Sequence variants of a minibinder against ribosomal protein uL23

The target is the archaeal large ribosomal subunit protein uL23.

Target sequence: MFVLYPLTSEKSVLGIEKDNKMVFAVTMNATKPDIKKEIERDYGERVVKVTVCITTEGNKKAFVLFERPGAAADLAAKLKVI

Starting sequence of the 74-residue minibinder: SLERIREILEEFRQAVEFNIRKFRRRLREIIEEGKNVVEKIREATRVFIDLLRRIVEIHVRRLRLEIELIERNN

Computed backbone of the complex, before any changes:
């Protein structure tokens, strides 16, 4: 289990509509394939790409690009991110 | 700043609320399926507690860093 919760920052929210992306907090040991599998399993949307970064605070976050146009917005509404 | 602290606490609240909803949904699915219910509830509970622990760790670290910044500027 690798995906902790979706991020709700202003920058993260802008990416939902503009880029069809969602941002998640993930565990430090999470790999891109692990995150892709978990997101597809839990939310039922196909994932095209996952990129990761480590924040200055020492936490890992994942940028998830969805295949279906509008998927990020639909998920954000369903998960009450927006 | 105090605005930053408020933001961290709001993000913490949202992260916890999100995981409570996910846990309740998982429990409902286990009960409706009706196979290996006790084992699956035990595992789902372990996962949920682990998630909460990590969320607390993340937000406590963020709060500590923000408090340290306030103290350095005073």
């Amino acid at each position: 289990m690798f995906v902790l919760y979706p991020l709700t920052s202003e920058k993260s929210v802008l990416g939902i509509e503009k880029d069809n992306k969602m941002v998640f907090a993930v565990t430090m040991n999470a790999t891109k394939p692990d995150i892709k599998k978990e997101i597809e399993r839990d939310y039922g949307e196909r994932v095209v790409k996952v990129t990761v970064c480590i924040t200055t605070e020492g936490n890992k976050k994942a940028f998830v690009l969805f295949e279906r146009p509008g998927a990020a917005a639909d998920l954000a509404a369903k998960l009450k991110v927006i | 700043s105090l605005e930053r602290i408020r933001e961290i606490l709001e993000e913490f609240r949202q992260a916890v609320e999100f995981n409570i909803r996910k846990f309740r949904r998982r429990l409902r699915e286990i009960i409706e399926e009706g196979k290996n219910v006790v084992e699956k509830i035990r595992e789902a509970t372990r996962v949920f507690i682990d998630l909460l622990r990590r969320i607390v760790e993340i937000h406590v670290r963020r709060l500590r860093l923000e408090i340290e910044l306030i103290e350095r500027n005073n």

Every gain, loss or absence of effect described here is a computational estimate, and the structures too are computed rather than measured.

The first design puts valine in place of Ile55 and leucine in place of Arg62, both on binder helix 2, and is predicted to be damaging. In the starting design, Ile55 rests against target Tyr5, while Arg62 forms a salt bridge with Glu57 in a target loop. Leucine cannot supply that charge and valine offers less surface, but the variant has no reliable placement on the target, and the two effects cannot be separated. The start remains the parent, the design on which further mutations are made.

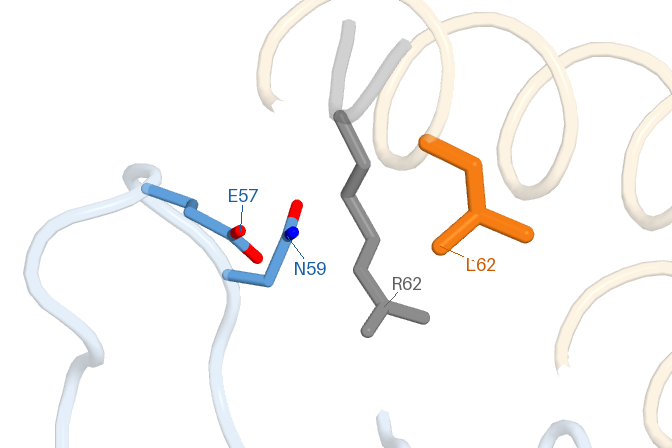
Leucine in place of Arg62, overlaid on the parent's pose near target Glu57 and Asn59, with the old side chain gray, the new one orange and target residues blue. Here and below, any dashes link polar atoms that lie close in one sampled model; the text counts only contacts that most of the models share.

Isoleucine in place of Phe18, on binder helix 1, is predicted to be damaging. The parent's phenyl ring lies against Tyr5 and Pro6 of a target strand and Leu79 of a target helix. No dependable binding mode emerges for the variant; a shorter, branched side chain probably cannot span these surfaces as the flat ring does.

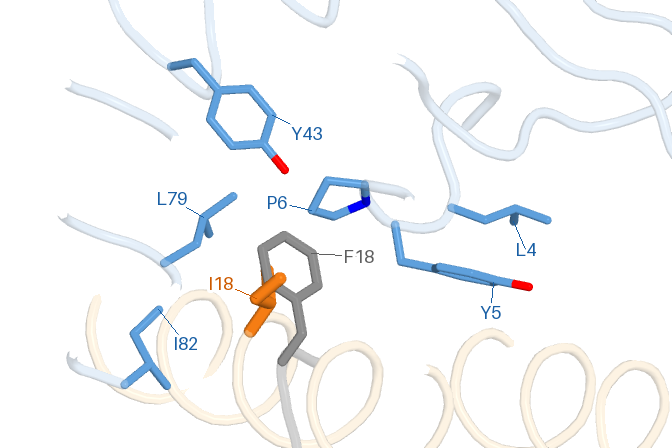
Isoleucine in place of Phe18, among target Tyr5, Pro6, Tyr43 and Leu79.

The next design combines leucine in place of Asn19 with lysine in place of Arg62, and the pair is predicted to be strongly damaging. Asn19, on helix 1, hydrogen bonds to the backbone of target Leu4, which a leucine side chain cannot do. Lysine keeps the charge that pairs with target Glu57, though with a different reach. That makes position 19 the likelier culprit, but neither mutation is isolated and the variant's docking is uncertain.

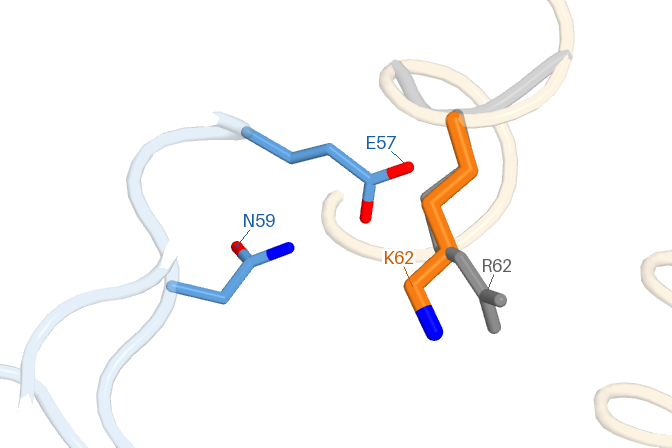
Lysine in place of Arg62, overlaid on the parent's pose beside target Glu57 and Asn59.

With glutamine in place of Glu11 and tryptophan in place of Phe18, both on helix 1, the predicted effect is damaging. Glu11 has no consistent partner on the target, whereas Phe18 sits among target Tyr5, Pro6 and Leu79. The larger indole may fit poorly there, although there is no trustworthy model of the complex to show it, and the glutamine may contribute.

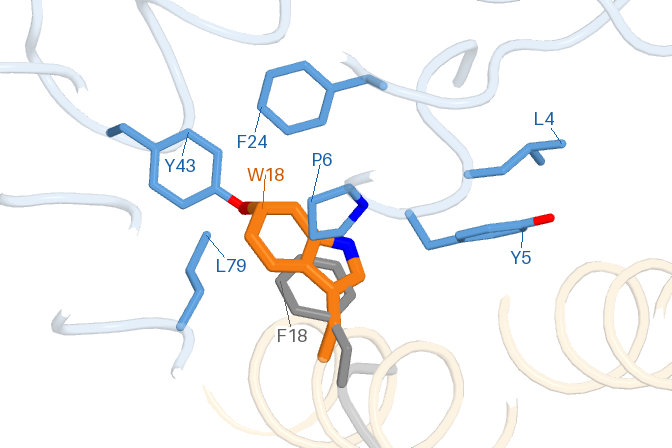
Tryptophan in place of Phe18, with target Tyr5, Pro6, Phe24, Tyr43 and Leu79.

Methionine in place of Ala15, on helix 1, is predicted to be severely damaging. The alanine methyl group lies directly against target Tyr5, and with methionine the binder finds no well-defined position. Presumably the helix approaches the tyrosine too closely to accommodate a long side chain.

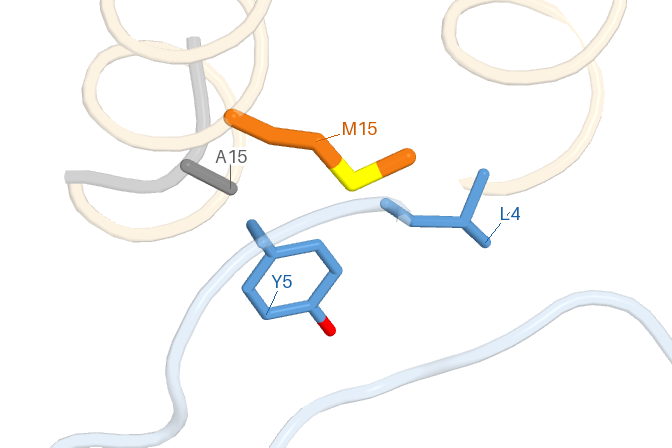
Methionine in place of Ala15, next to target Leu4 and Tyr5.

On helix 2, glutamine in place of Arg54 together with valine in place of Ile55 is predicted to be advantageous. Arg54 lies against target Leu4 and Thr27; glutamine keeps only the Leu4 contact, and valine still meets Tyr5. The additions are on helix 1, where Phe18 now reaches target Leu4, and Lys22 gains a hydrogen bond to the target's Val3 backbone and a salt bridge with its Glu38. The smaller side chains may let the helices settle differently, though neither can be credited alone. Since valine can serve at position 55, the loss of Arg62 looks the more suspect change in the first design. The double mutant becomes the parent.

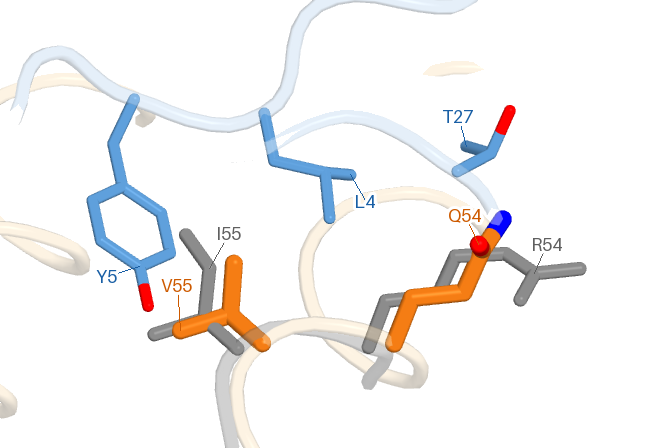
Glutamine in place of Arg54 and valine in place of Ile55, with target Leu4, Tyr5 and Thr27.

Serine in place of Ile58, on helix 2, is predicted to be highly damaging. The isoleucine leans on Asn59 in a target strand. Although that neighbour is polar, what it seems to need is a substantial surface to rest against, which serine cannot offer. The variant's binding mode is unresolved, so this remains an inference.

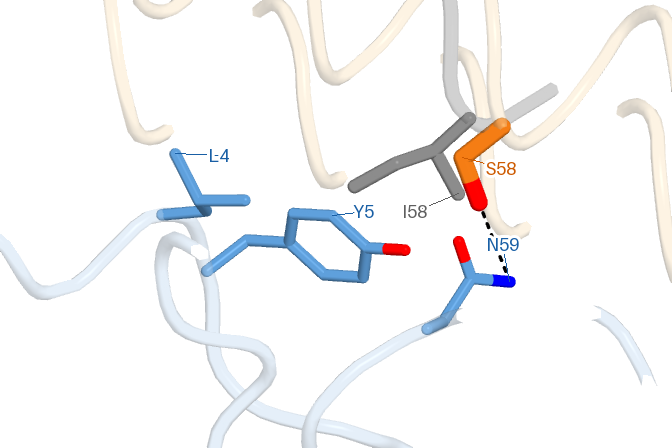
Serine in place of Ile58, near target Leu4, Tyr5 and Asn59.

A design with glutamine in place of Arg4 and leucine in place of Ile58 is predicted to be damaging. Binder Arg4, early in helix 1, only grazes target Glu57, and glutamine makes no lasting contact. Leucine still meets target Asn59. Elsewhere, binder Glu11 gains packing and a hydrogen bond with target Tyr5, and binder Arg21 comes against target Lys80, but Lys22 loses its bond to the target's Val3 backbone. These mixed changes do not clearly explain the result.

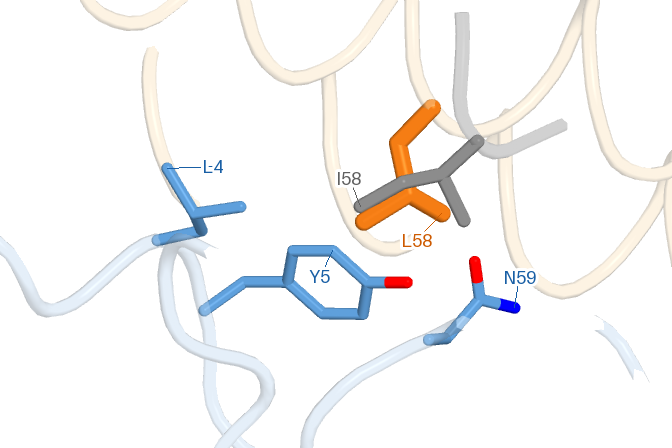
Leucine in place of Ile58, near target Leu4, Tyr5 and Asn59.

Pairing glutamine in place of Glu11 with alanine in place of Gln54 is predicted to be damaging. Gln11 brushes target Thr8, where the glutamate has no stable contact, and Ala54 still touches target Leu4. Alanine may cover that leucine less fully, or the charge at position 11 may matter, but the contacts hardly change and settle nothing.

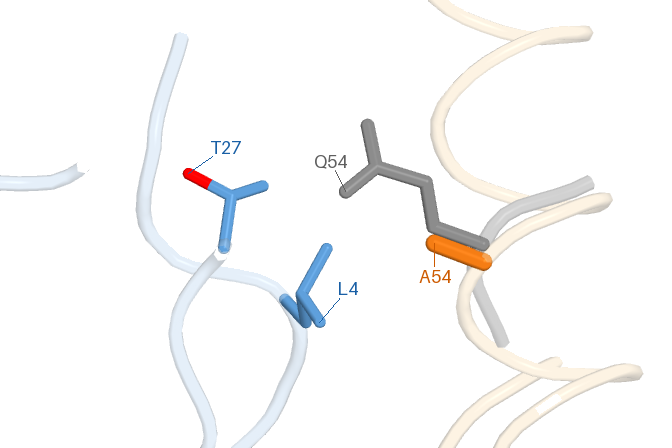
Alanine in place of Gln54, beside target Leu4 and Thr27.

For valine in place of Ala15, the prediction is strongly damaging. The close fit of alanine against target Tyr5 gives way to a complex that cannot be modelled with confidence. As with methionine, crowding is the likely reason, and valine's branched side chain is also less suited to a helix.

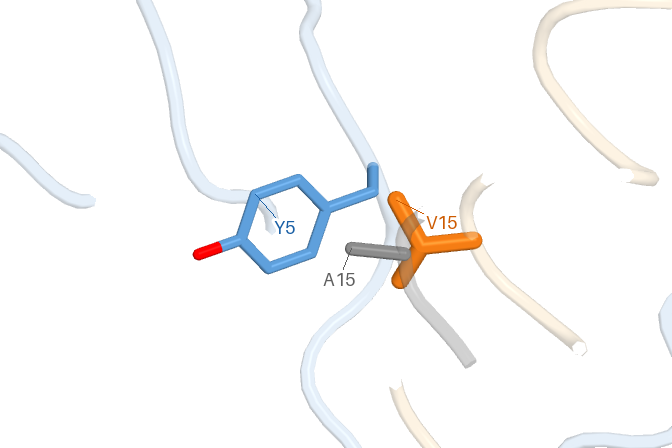
Valine in place of Ala15, facing target Tyr5.

Lysine in place of Val55 is predicted to be severely damaging. Valine, like isoleucine before it, presents a compact nonpolar surface to target Tyr5. The variant has no settled orientation, plausibly because a long, charged side chain is costly to bury against that ring.

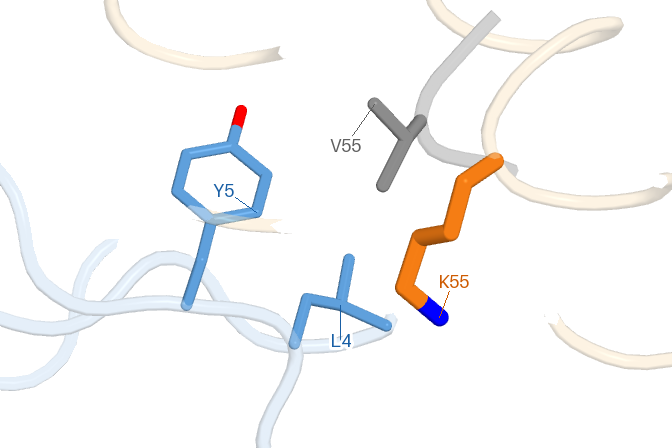
Lysine in place of Val55, with target Leu4 and Tyr5.

Glutamate in place of Arg21 on helix 1, with asparagine in place of Arg61 on helix 2, is predicted to be advantageous. In the parent, Arg21 sits close to the similarly charged target Lys80, while Arg61 hydrogen bonds to target Asn59 and the Glu57 backbone. Neither replacement holds a regular contact, and binder Leu65 also loses touch with Glu57. Relief of charge repulsion may outweigh those losses, but the mutations are not tested separately. Both are carried forward in the new parent.

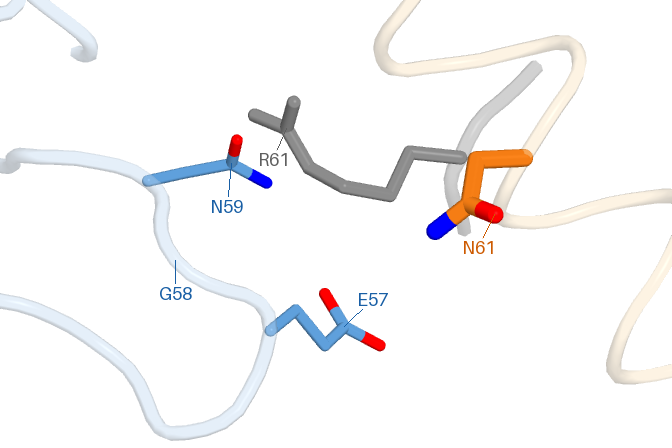
Asparagine in place of Arg61, near target Glu57, Gly58 and Asn59.

Phenylalanine in place of Leu51 and asparagine in place of Val55, both on helix 2, are together predicted to be highly damaging. Leu51 contacts target Met1 and Leu4, and phenylalanine extends this to Phe2 and Thr27, while Asn55 stays against Tyr5. A broader footprint is thus no guarantee of a better design. A polar group at position 55 may be the problem, consistent with the lysine result, though the bulkier ring could also be responsible.

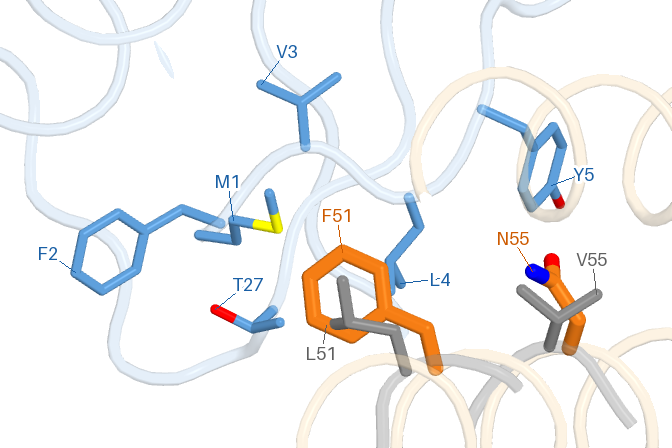
Phenylalanine in place of Leu51 and asparagine in place of Val55, with target Met1, Phe2, Leu4, Tyr5 and Thr27.

Putting tryptophan in place of both Phe18 and Lys22 is predicted to be strongly damaging. In the parent, Phe18 nestles among target Leu4, Tyr5, Pro6 and Leu79. Lys22, a turn further along helix 1, touches target Met1, bonds to the Val3 backbone and pairs with Glu38. The variant cannot be placed reliably; it lacks the charge for that salt bridge and probably overcrowds this face of the helix.

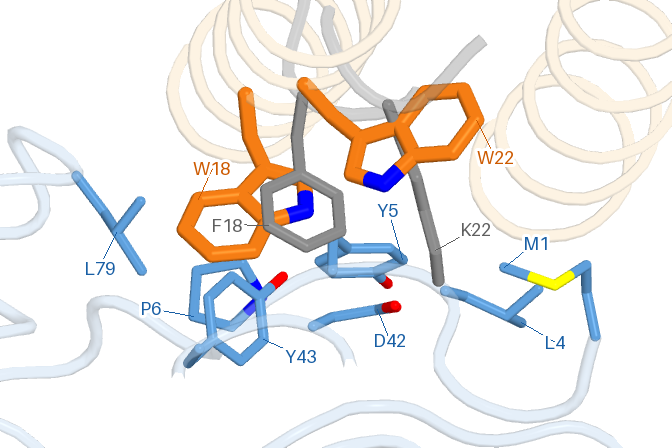
Tryptophan in place of Phe18 and Lys22, with target Met1, Tyr5, Pro6, Asp42, Tyr43 and Leu79.

On its own, tryptophan in place of Phe18 is predicted to be severely damaging. The indole meets the same target residues as the phenyl ring, and binder Lys22 even gains a salt bridge with target Asp42. The contacts therefore do not account for the loss, which may reflect a strained fit. This mutation is evidently enough to do harm without a second change.

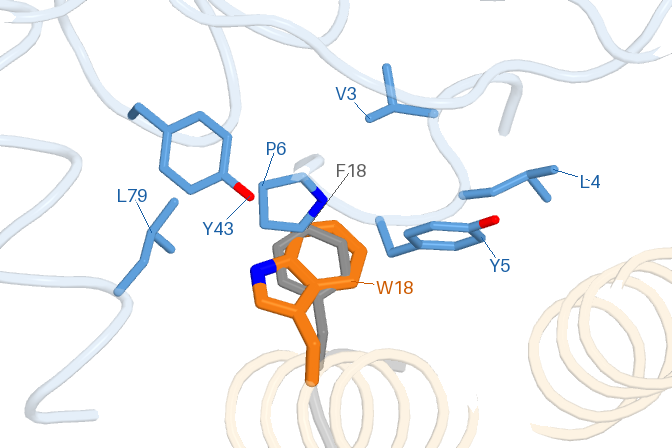
Tryptophan in place of Phe18, among target Leu4, Tyr5, Pro6 and Leu79.

Leucine in place of Ala15 is predicted to be highly damaging. Alanine's contact with target Tyr5 is replaced by no convincing arrangement. Leucine and methionine both suit helices, so the simplest explanation covering them and valine is a lack of room.

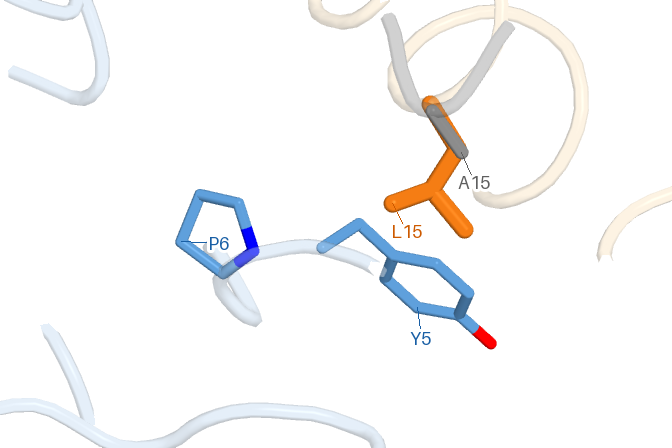
Leucine in place of Ala15, beside target Tyr5 and Pro6.

With valine in place of Asn19, the predicted effect is strongly damaging. The hydrogen bond to the backbone of target Leu4 disappears, leaving only a glancing contact. Binder Gln54 picks up target Thr27 and binder Leu65 regains Glu57, apparently without compensating. A nonpolar side chain here probably leaves the target backbone without a partner, as leucine would have done earlier.

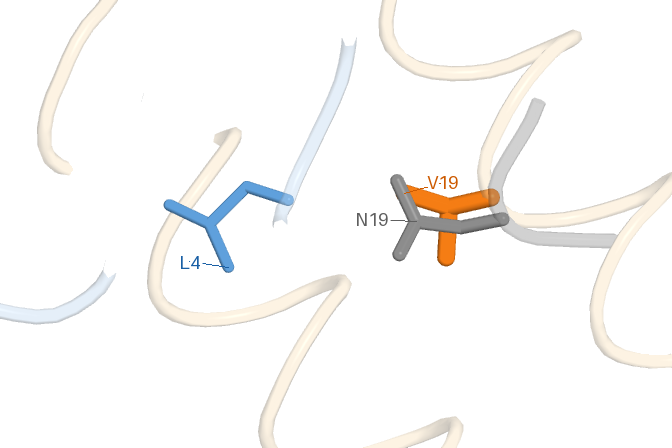
Valine in place of Asn19, next to target Leu4.

Glutamine in place of Asn19 is predicted to be strongly advantageous. Asparagine bonds to the backbone of target Leu4, whereas glutamine engages the backbone of both Val3 and Leu4. It keeps the amide and adds a methylene, and that extra reach seems to position it better along the target's main chain. This design becomes the parent.

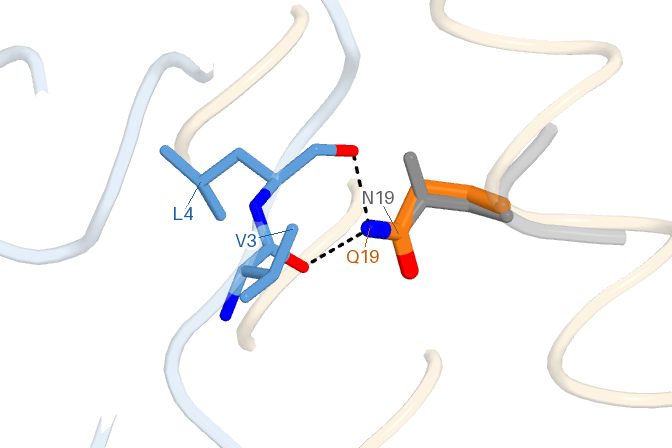
Glutamine in place of Asn19, next to target Val3 and Leu4.

In this parent, tryptophan in place of Phe18 is predicted to be highly damaging. Either ring contacts target Val3, Leu4, Tyr5, Pro6 and Leu79, so the partners again offer no explanation. Taken with the isoleucine result, this suggests a site matched to the size and shape of phenylalanine, which is retained.

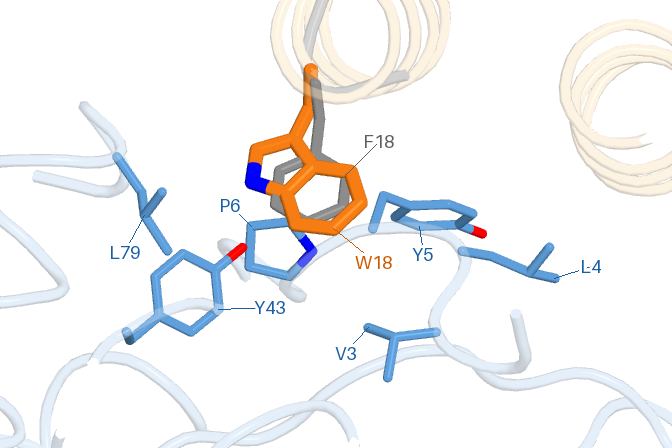
Tryptophan in place of Phe18, among target Val3, Leu4, Tyr5, Pro6 and Leu79.

The best design overall differs from the start by Gln19, Glu21, Gln54, Val55 and Asn61. Together these are predicted to be strongly advantageous, and the interface is modelled with confidence.

Its sequence is: SLERIREILEEFRQAVEFQIEKFRRRLREIIEEGKNVVEKIREATRVFIDLLRQVVEIHVNRLRLEIELIERNN

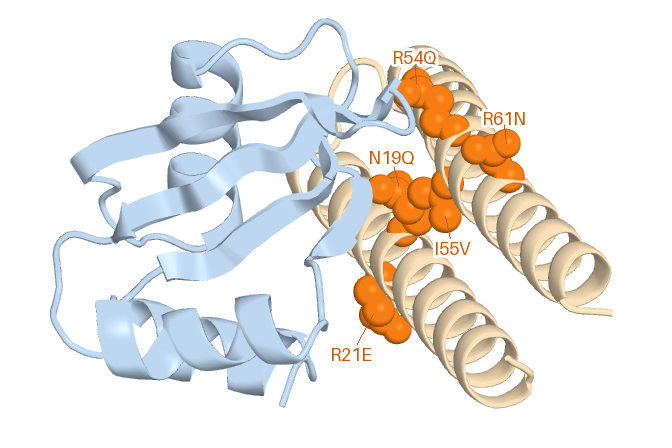
The whole final complex, with the target pale blue, the binder pale orange and the side chains that differ from the start as orange spheres.

The predictions favor a binder that fits closely around the target's N-terminal stretch, from Met1 to Pro6. On helix 1, that means a small alanine at position 15 against target Tyr5, phenylalanine at 18 between that stretch and Leu79, and glutamine at 19 to hydrogen bond with the Val3 and Leu4 backbone. Binder Lys22 pairs with target Glu38, and binder Arg25, which is never varied, contacts target Asp42.

On helix 2, they favor moderately sized nonpolar side chains: Leu51 against target Met1 and Leu4, Val55 against Leu4 and Tyr5, and Ile58 against Asn59. Binder Gln54 adds to the cover of Leu4, while the untested Val47 and His59 meet target Met1 and Tyr5, respectively. At the margins, replacing binder Arg21 and Arg61 together is favored, whereas Arg62 is changed only in damaging pairs and its role stays uncertain. The changes to avoid are added bulk at 15, isoleucine or tryptophan at 18, a nonpolar residue at 19, a polar or charged one at 55, and a small polar one at 58.